Interviewer: What is the target, and where does the binder sit on it?

Designer: It is a bacterial polymerase nucleotidyl transferase domain-containing protein. The modelled site spans helices, strands and loops, mixing acidic and hydrophobic side chains. All structures and binding effects here are computed, and would need experiments to confirm them.

Interviewer: The target sequence is: MTDQQTNDILIELKNKILQKYKLTEMRLFGSRARGDSGRHSDIDIFVRISDVNRATEEAVFDLAYETELAYNCLIDIFVFDDKALGGIHFWTPVYQNILREGLVI

The starting binder, a nanobody, is: EVQLVESGGGVVQPGGSLRLSCAASGFRFRYYEMAWYRQAAGIERELIASIITASYIDYVDSVKGRFTISRDNSENTMYLQMNSLRAEDTGLYYCARISFYDGPYIFWGQGTLVTVSS

The two are predicted to dock like this:
């Protein structure tokens, strides 16, 4: 999968999320953002959504799953609520790496 | 229904190794942050390791360099490789599924007992 194809898939996913939810940020991270991905590398995505609850998280996972099926790809998607960013994920090196290295979509 | 089933606990001598497994079902495993917690007698459960992807793993200081968390999304299974075990590692080890919306929301497994004794 090319970098352009990855970007097109993510823009489509972003638009689907925006139709239902207040998406404030989406970033590509991991090997595809670093440029050292293989053809079969997962697509690692961070999304920030206002007012996430269990139903919101599950719906976004379903959209990611539908995208995997439509494009024959694997997506690892992290869904963060603005309120949750002050909690456990604020302390983690993974979240700081997403902010530092992640490509805004 | 969501299920998390831990296995691999047992009795081991100090310095020994154990490998724990957590078999997950009833949800889309690959999308969730997963974690191992442990509980020693008379103490609250404590987070010891968490994993989002193979590239995004975190450990508490007391287990760094000795324990390795991993996951296999094709098998819906999480693992904890525990090396250089110490007496203070004795306790119940719980697999956990993590969510952070609407307050702390952790789905727990039943636990597997690890005993480190000479």
């Amino acid at each position: 999968m090319t970098d352009q194809q990855t970007n097109d898939i993510l823009i489509e996913l972003k638009n689907k999320i925006l139709q239902k939810y207040k998406l404030t940020e989406m970033r590509l991270f991991g090997s595809r953002a670093r440029g050292d991905s293989g053809r079969h590398s997962d697509i690692d995505i961070f999304v920030r959504i206002s007012d996430v609850n269990r139903a919101t998280e599950e719906a976004v996972f379903d959209l990611a799953y539908e995208t995997e099926l439509a494009y024959n790809c694997l997506i690892d998607i992290f869904v963060f609520d603005d309120k949750a960013l002050g909690g456990i994920h604020f302390w983690t090196p993974v979240y700081q790496n997403i902010l530092r290295e992640g490509l805004v979509i | 229904e969501v299920q998390l089933v831990e296995s691999g606990g047992g009795v081991v001598q100090p310095g020994g190794s154990l490998r724990l497994s957590c078999a997950a079902s009833g949800f889309r495993f690959r999308y969730y942050e997963m974690a191992w917690y442990r509980q020693a007698a008379g103490i609250e459960r404590e987070l010891i390791a968490s994993i989002i992807t193979a590239s995004y793993i975190d450990y508490v200081d007391s287990v760094k360099g000795r324990f390795t968390i991993s996951r296999d999304n094709s098998e819906n299974t999480m693992y904890l490789q525990m090396n250089s075990l110490r007496a203070e590692d004795t306790g119940l080890y719980y697999c956990a599924r993590i969510s952070f919306y609407d307050g702390p929301y952790i789905f727990w497994g039943q636990g597997t007992l690890v005993t480190v004794s000479s």

Numbering is sequential along each chain, with no antibody scheme. What happens on changing the binder's tyrosine 31 to lysine?

Designer: That mutant is predicted to bind worse than the start, our reference until something improves on it. In CDR1, Tyr31 lies against the target's Phe61, Ala64, Tyr65 and Ile77, and hydrogen bonds to Glu68 and the Tyr65 backbone. Lysine yields no reliable pose, suggesting that the ring matters.

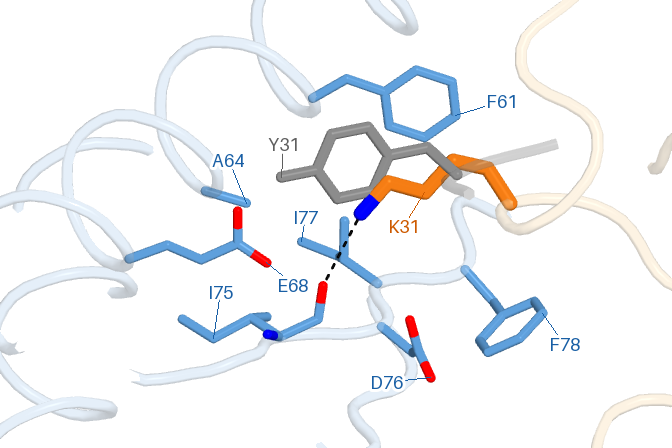
Tyrosine 31 to lysine near target Phe61 and Glu68, with the old side chain gray, the new one orange and target residues blue. These views use one predicted model apiece and draw its polar contacts as dashes; a bond that most other predictions lack is treated as absent in the text.

Interviewer: And serine 55 to arginine, in CDR2?

Designer: A predicted gain, so this becomes the reference. Serine has no consistent contact, while arginine sits near the target's Arg34, a like charge, which hardly explains the result. The binder's Tyr56 does gain a hydrogen bond to target Asn97, which may contribute.

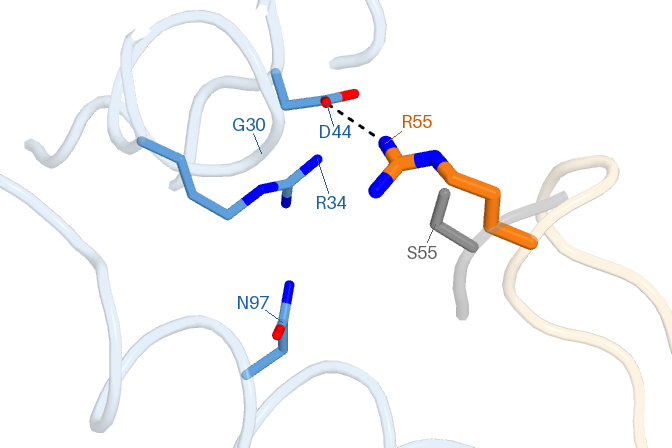
Serine 55 to arginine, with target Arg34, Asp44 and Asn97.

Interviewer: What about arginine 30 to serine?

Designer: It is expected to hurt badly. This CDR1 arginine forms salt bridges with the target's Glu68 and Asp76 and hydrogen bonds to the Ile75 backbone. Short, neutral serine presumably cannot replace those links, and the mutant has no dependable pose.

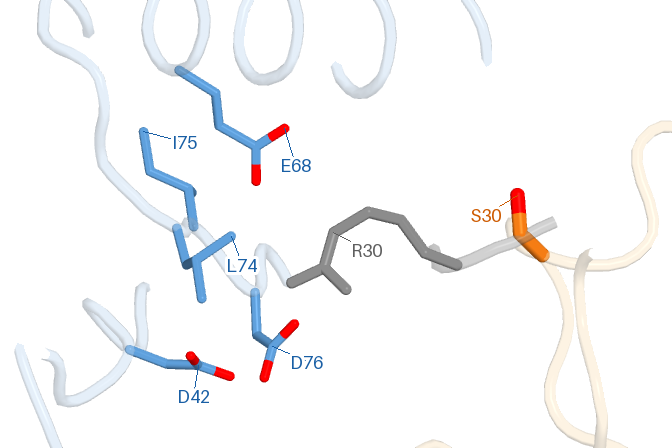
Arginine 30 to serine, with target Glu68, Ile75 and Asp76.

Interviewer: Tyrosine 31 to glutamate?

Designer: A large predicted loss, with no trustworthy placement of the binder. Glutamate gives up the ring's packing and would put a negative charge beside target Glu68, which may be why it looks more damaging than lysine.

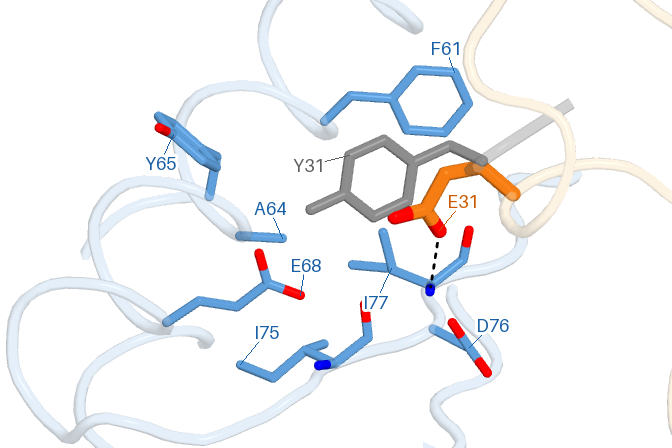
Tyrosine 31 to glutamate, with target Phe61, Tyr65 and Glu68.

Interviewer: How does tyrosine 56 to phenylalanine fare?

Designer: Predicted binding is about the same, so the reference stays. In CDR2, tyrosine touches the target's Val94 and Asn97 and hydrogen bonds to the latter. Phenylalanine loses that bond but rests against Phe29, Phe78 and Val94, perhaps an even trade.

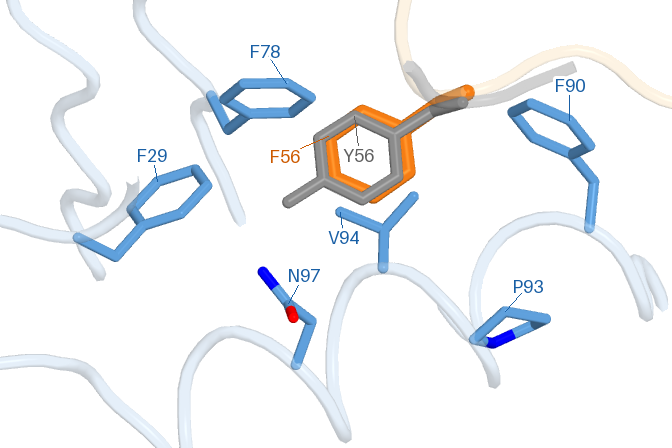
Tyrosine 56 to phenylalanine, with target Phe29, Phe78, Val94 and Asn97.

Interviewer: And arginine 55 to threonine?

Designer: It is predicted to bind worse. Like serine, threonine makes no lasting contact. Elsewhere, the binder's Glu33 leaves target Phe90, and its Phe100 moves from target Ile88 to His89. Removing a charge near target Arg34 might seem helpful, so the local contacts leave this unexplained.

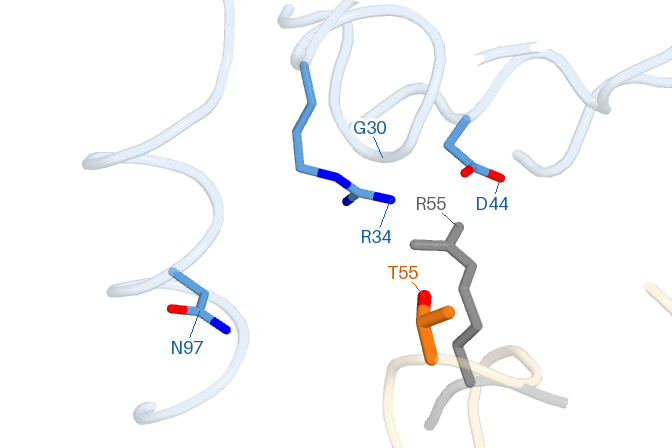
Arginine 55 to threonine, with target Arg34 and Asp44.

Interviewer: What of tyrosine 56 to glutamate?

Designer: That substitution is expected to hurt. Glutamate still touches target Val94 but loses Asn97. Since phenylalanine is tolerated without the hydrogen bond, the likelier cost is replacing an aromatic ring with a charge.

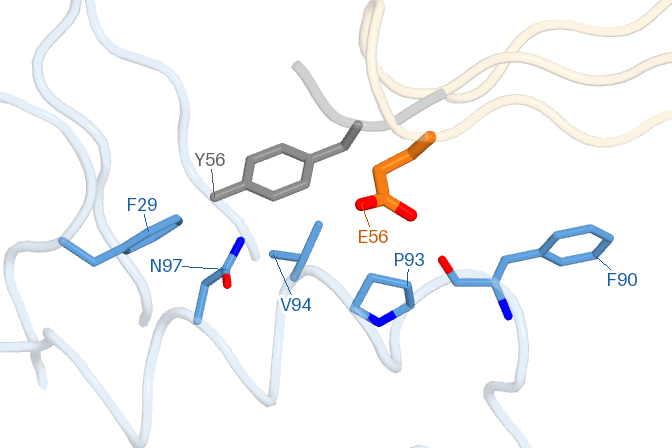
Tyrosine 56 to glutamate, with target Val94 and Asn97.

Interviewer: Suppose we combine tyrosine 31 to lysine, tyrosine 101 to glutamate and aspartate 102 to leucine?

Designer: The predicted loss is large, and no credible pose emerges. In the reference's CDR3, Tyr101 lies against target Val52, Asn53 and Glu57, while Asp102 grazes Asn53. Lys31 is already unfavorable alone, but each substitution's share here cannot be separated.

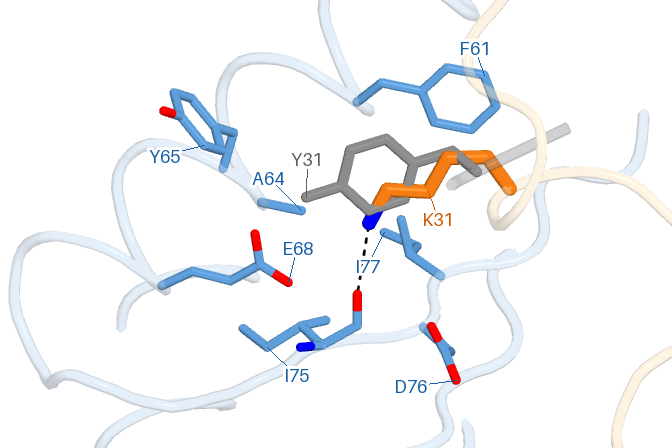
Tyrosine 31 to lysine, with target Phe61, Tyr65 and Glu68.

Interviewer: Threonine 53 to serine?

Designer: There is essentially no predicted change, and threonine stays. This CDR2 residue only brushes the target's Asp76 and Phe78, and serine still brushes Asp76. Although a few contacts change elsewhere, the methyl group seems to add little.

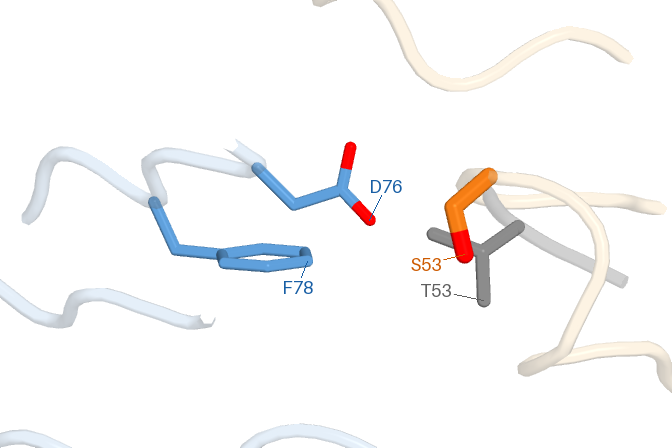
Threonine 53 to serine, with target Asp76 and Phe78.

Interviewer: How about tyrosine 31 to arginine, serine 99 to tyrosine and proline 104 to asparagine?

Designer: That mutant is predicted to bind worse. Arg31 keeps target Phe61 and Ile77 and forms a salt bridge with Glu68, but loses Ala64 and Tyr65. In CDR3, Ser99's hydrogen bond to target Glu57 gives way to a glancing contact, while neither residue at 104 engages steadily. The pose also shifts, and no single substitution can be blamed.

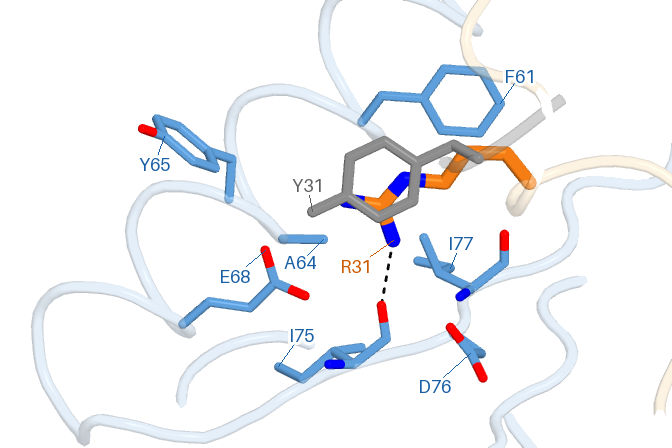
Tyrosine 31 to arginine, with target Phe61, Glu68 and Ile77.

Interviewer: And arginine 30 to methionine with serine 50 to isoleucine and isoleucine 52 to leucine?

Designer: Together they are expected to hurt greatly, leaving the pose uncertain. In the reference's CDR2, Ser50 has no stable contact and Ile52 rests on target Phe78. Losing Arg30's salt bridges is a plausible cause, given the serine result there, though it is not isolated.

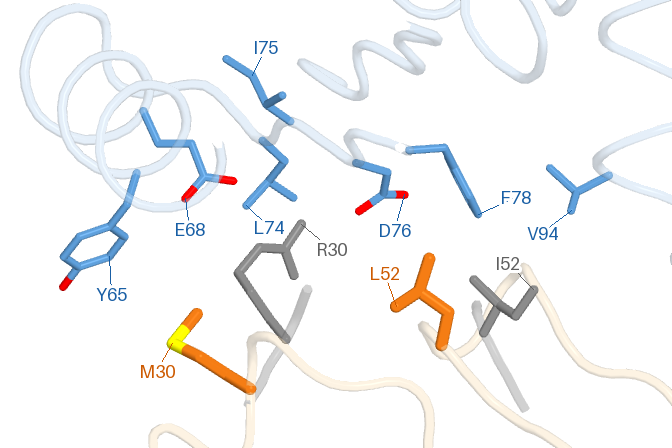
Arginine 30 to methionine and isoleucine 52 to leucine, with target Glu68, Asp76 and Phe78.

Interviewer: What does arginine 28 to isoleucine do?

Designer: It brings a large predicted gain and becomes the reference. This CDR1 position gives up a salt bridge with target Asp62, keeps Tyr65 and adds Phe61, rings that plausibly suit a branched hydrocarbon. CDR3 changes may also count: Phe100 trades target Ile88 and Trp91 for Lys83 and Ala84, and Tyr101 reaches target Val79.

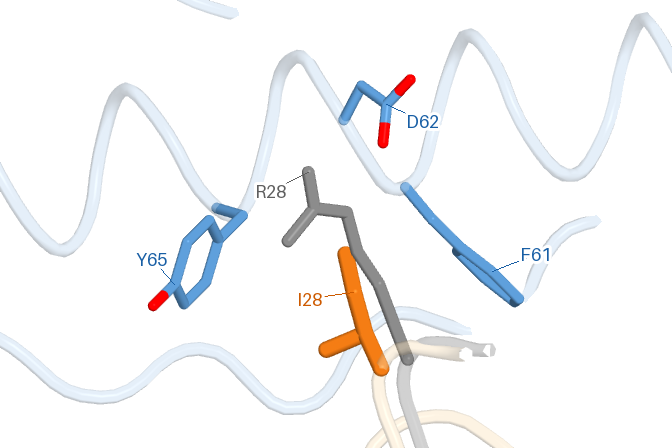
Arginine 28 to isoleucine, with target Phe61, Asp62 and Tyr65.

Interviewer: Proline 104 to isoleucine?

Designer: This mutant is predicted to bind far worse. Isoleucine reaches target His89 where proline has no regular partner, but the binder shifts. Its Ile28 loses target Phe61 and Tyr65, and its Tyr31 loses Ala64. In this background, proline may hold CDR3 in a shape that lets CDR1 seat well.

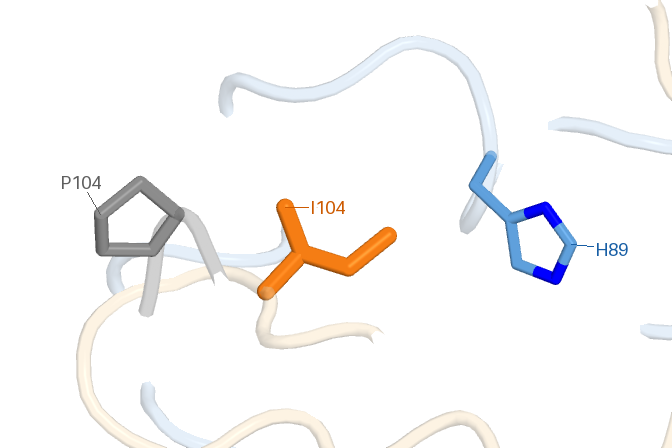
Proline 104 to isoleucine near target His89, with the old binder laid onto the new pose.

Interviewer: And isoleucine 52 to glutamate?

Designer: A large predicted loss, without a reliable pose. Isoleucine covers target Phe78, close to Asp44 and Asp76, so an added negative charge is probably repelled.

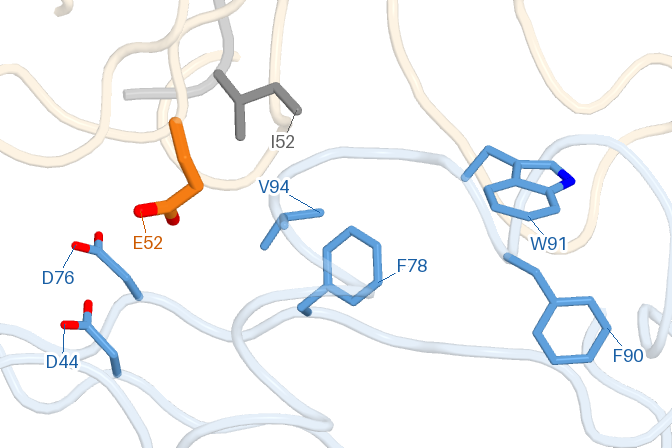
Isoleucine 52 to glutamate, with target Asp44, Asp76 and Phe78.

Interviewer: What about tyrosine 101 to arginine?

Designer: It is expected to hurt severely. In this reference, Tyr101 nestles among target Val52, Asn53, Glu57, Val79 and Ala84, with hydrogen bonds to the backbones of Arg54, Val79 and Asp81. Arginine gives no convincing pose, perhaps because a flexible, charged chain fills that niche poorly.

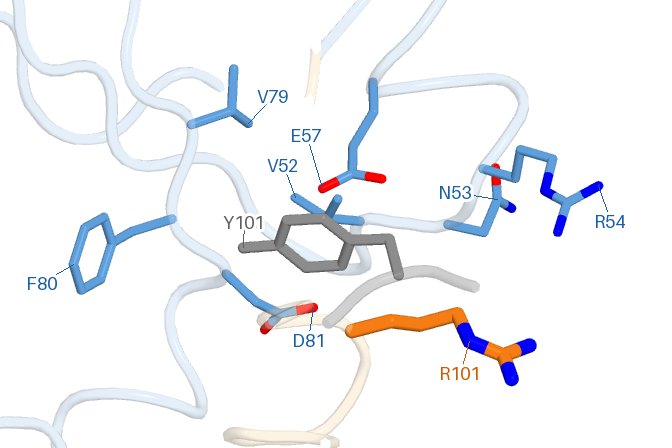
Tyrosine 101 to arginine, with target Val52, Arg54, Val79 and Asp81.

Interviewer: Aspartate 102 to serine?

Designer: The mutant is predicted to bind much worse and cannot be placed with confidence. The reference's Asp102 forms a salt bridge with target Arg54, and losing that pairing is the likely cost.

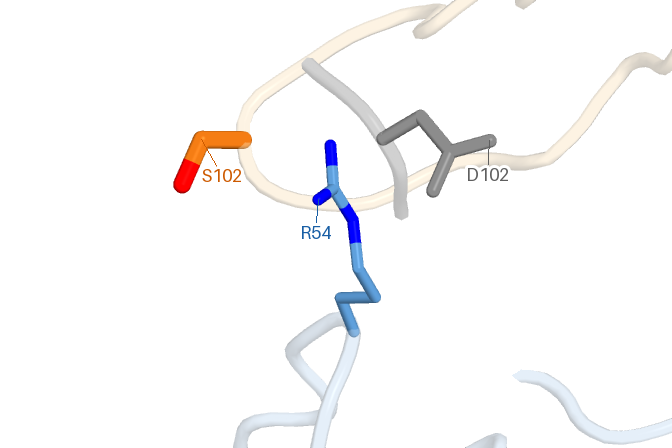
Aspartate 102 to serine near target Arg54, with the mutant laid onto the earlier design's pose.

Interviewer: Suppose we combine isoleucine 28 to arginine, isoleucine 52 to lysine and proline 104 to isoleucine?

Designer: That is expected to help, and it becomes the reference. The pose shifts, with Arg28 regaining its salt bridge to target Asp62 while losing Phe61. Lys52 keeps target Phe78 and adds a hydrogen bond to the Ile77 backbone, and Ile104 skims target Gly87, Ile88 and Trp91. Individually, Arg28 and Ile104 each fare far worse than the residues they replace. Lys52 is never seen alone, so the credit belongs to the combination.

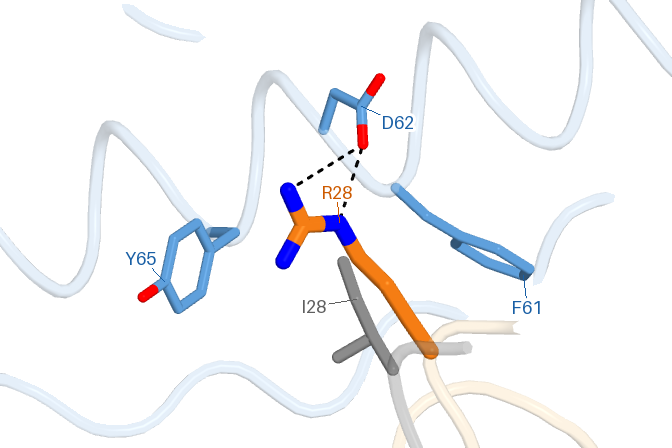
Isoleucine 28 to arginine, with target Phe61, Asp62 and Tyr65.

Interviewer: And serine 50 to tryptophan?

Designer: Predicted binding is about level, so serine stays. Both residues lie against target Trp91, and the larger ring finds no additional partner.

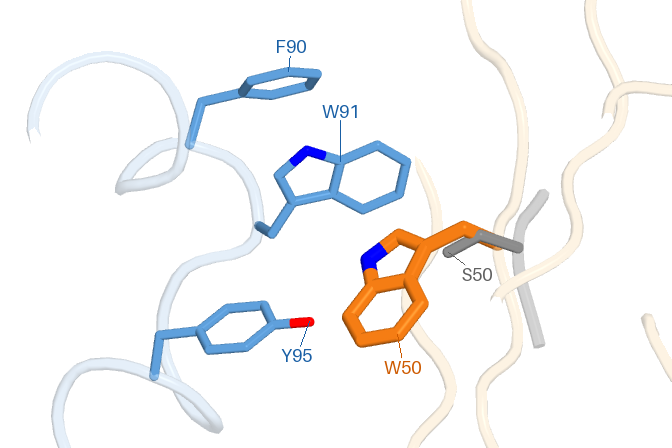
Serine 50 to tryptophan, with target Phe90, Trp91 and Tyr95.

Interviewer: Which design ranks highest overall?

Designer: The one carrying serine 55 to arginine, isoleucine 52 to lysine and proline 104 to isoleucine. It has a confidently modelled interface and is predicted to bind far better than the start.

Its sequence is: EVQLVESGGGVVQPGGSLRLSCAASGFRFRYYEMAWYRQAAGIERELIASIKTARYIDYVDSVKGRFTISRDNSENTMYLQMNSLRAEDTGLYYCARISFYDGIYIFWGQGTLVTVSS

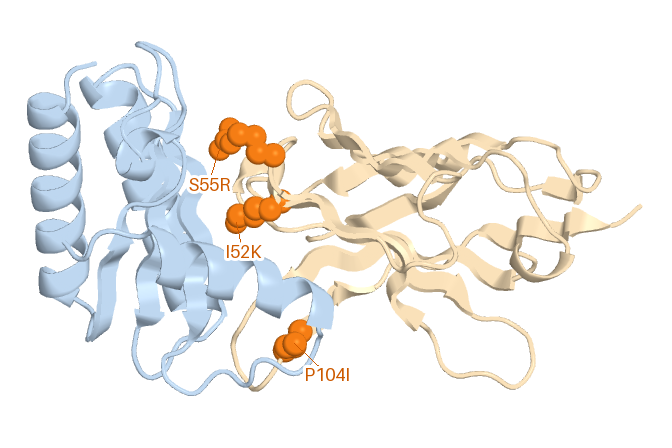
The whole final complex, with the target pale blue, the binder pale orange and side chains that differ from the start as orange spheres.

Interviewer: So what does this target want from a binder?

Designer: The predictions favor positive side chains facing its acidic patch. Arg30 pairs with target Glu68 and Asp76, and in the final pose Arg55 pairs with target Asp42, Asp44 and Asp76. They also favor aromatic rings: Tyr31 against the helix bearing target Phe61 and Tyr65, Tyr101 beside target Val52 and Glu57, and tyrosine or phenylalanine at 56 near target Val94. Position 52 suits a side chain that can lie on target Phe78, either isoleucine or, in the final combination, lysine.

Other preferences depend on the pose. Isoleucine is favored at 28 alongside Ile52 and Pro104, while Arg28 does well with Lys52 and Ile104, so these are best judged together. Asp102 appears important when it reaches target Arg54, whereas serine at 53 and tryptophan at 50 change little. The predictions argue against glutamate at 31, 52 or 56, against shortening Arg30 or Arg55 to small neutral residues, and against trading the ring at 31 or 101 for a charge.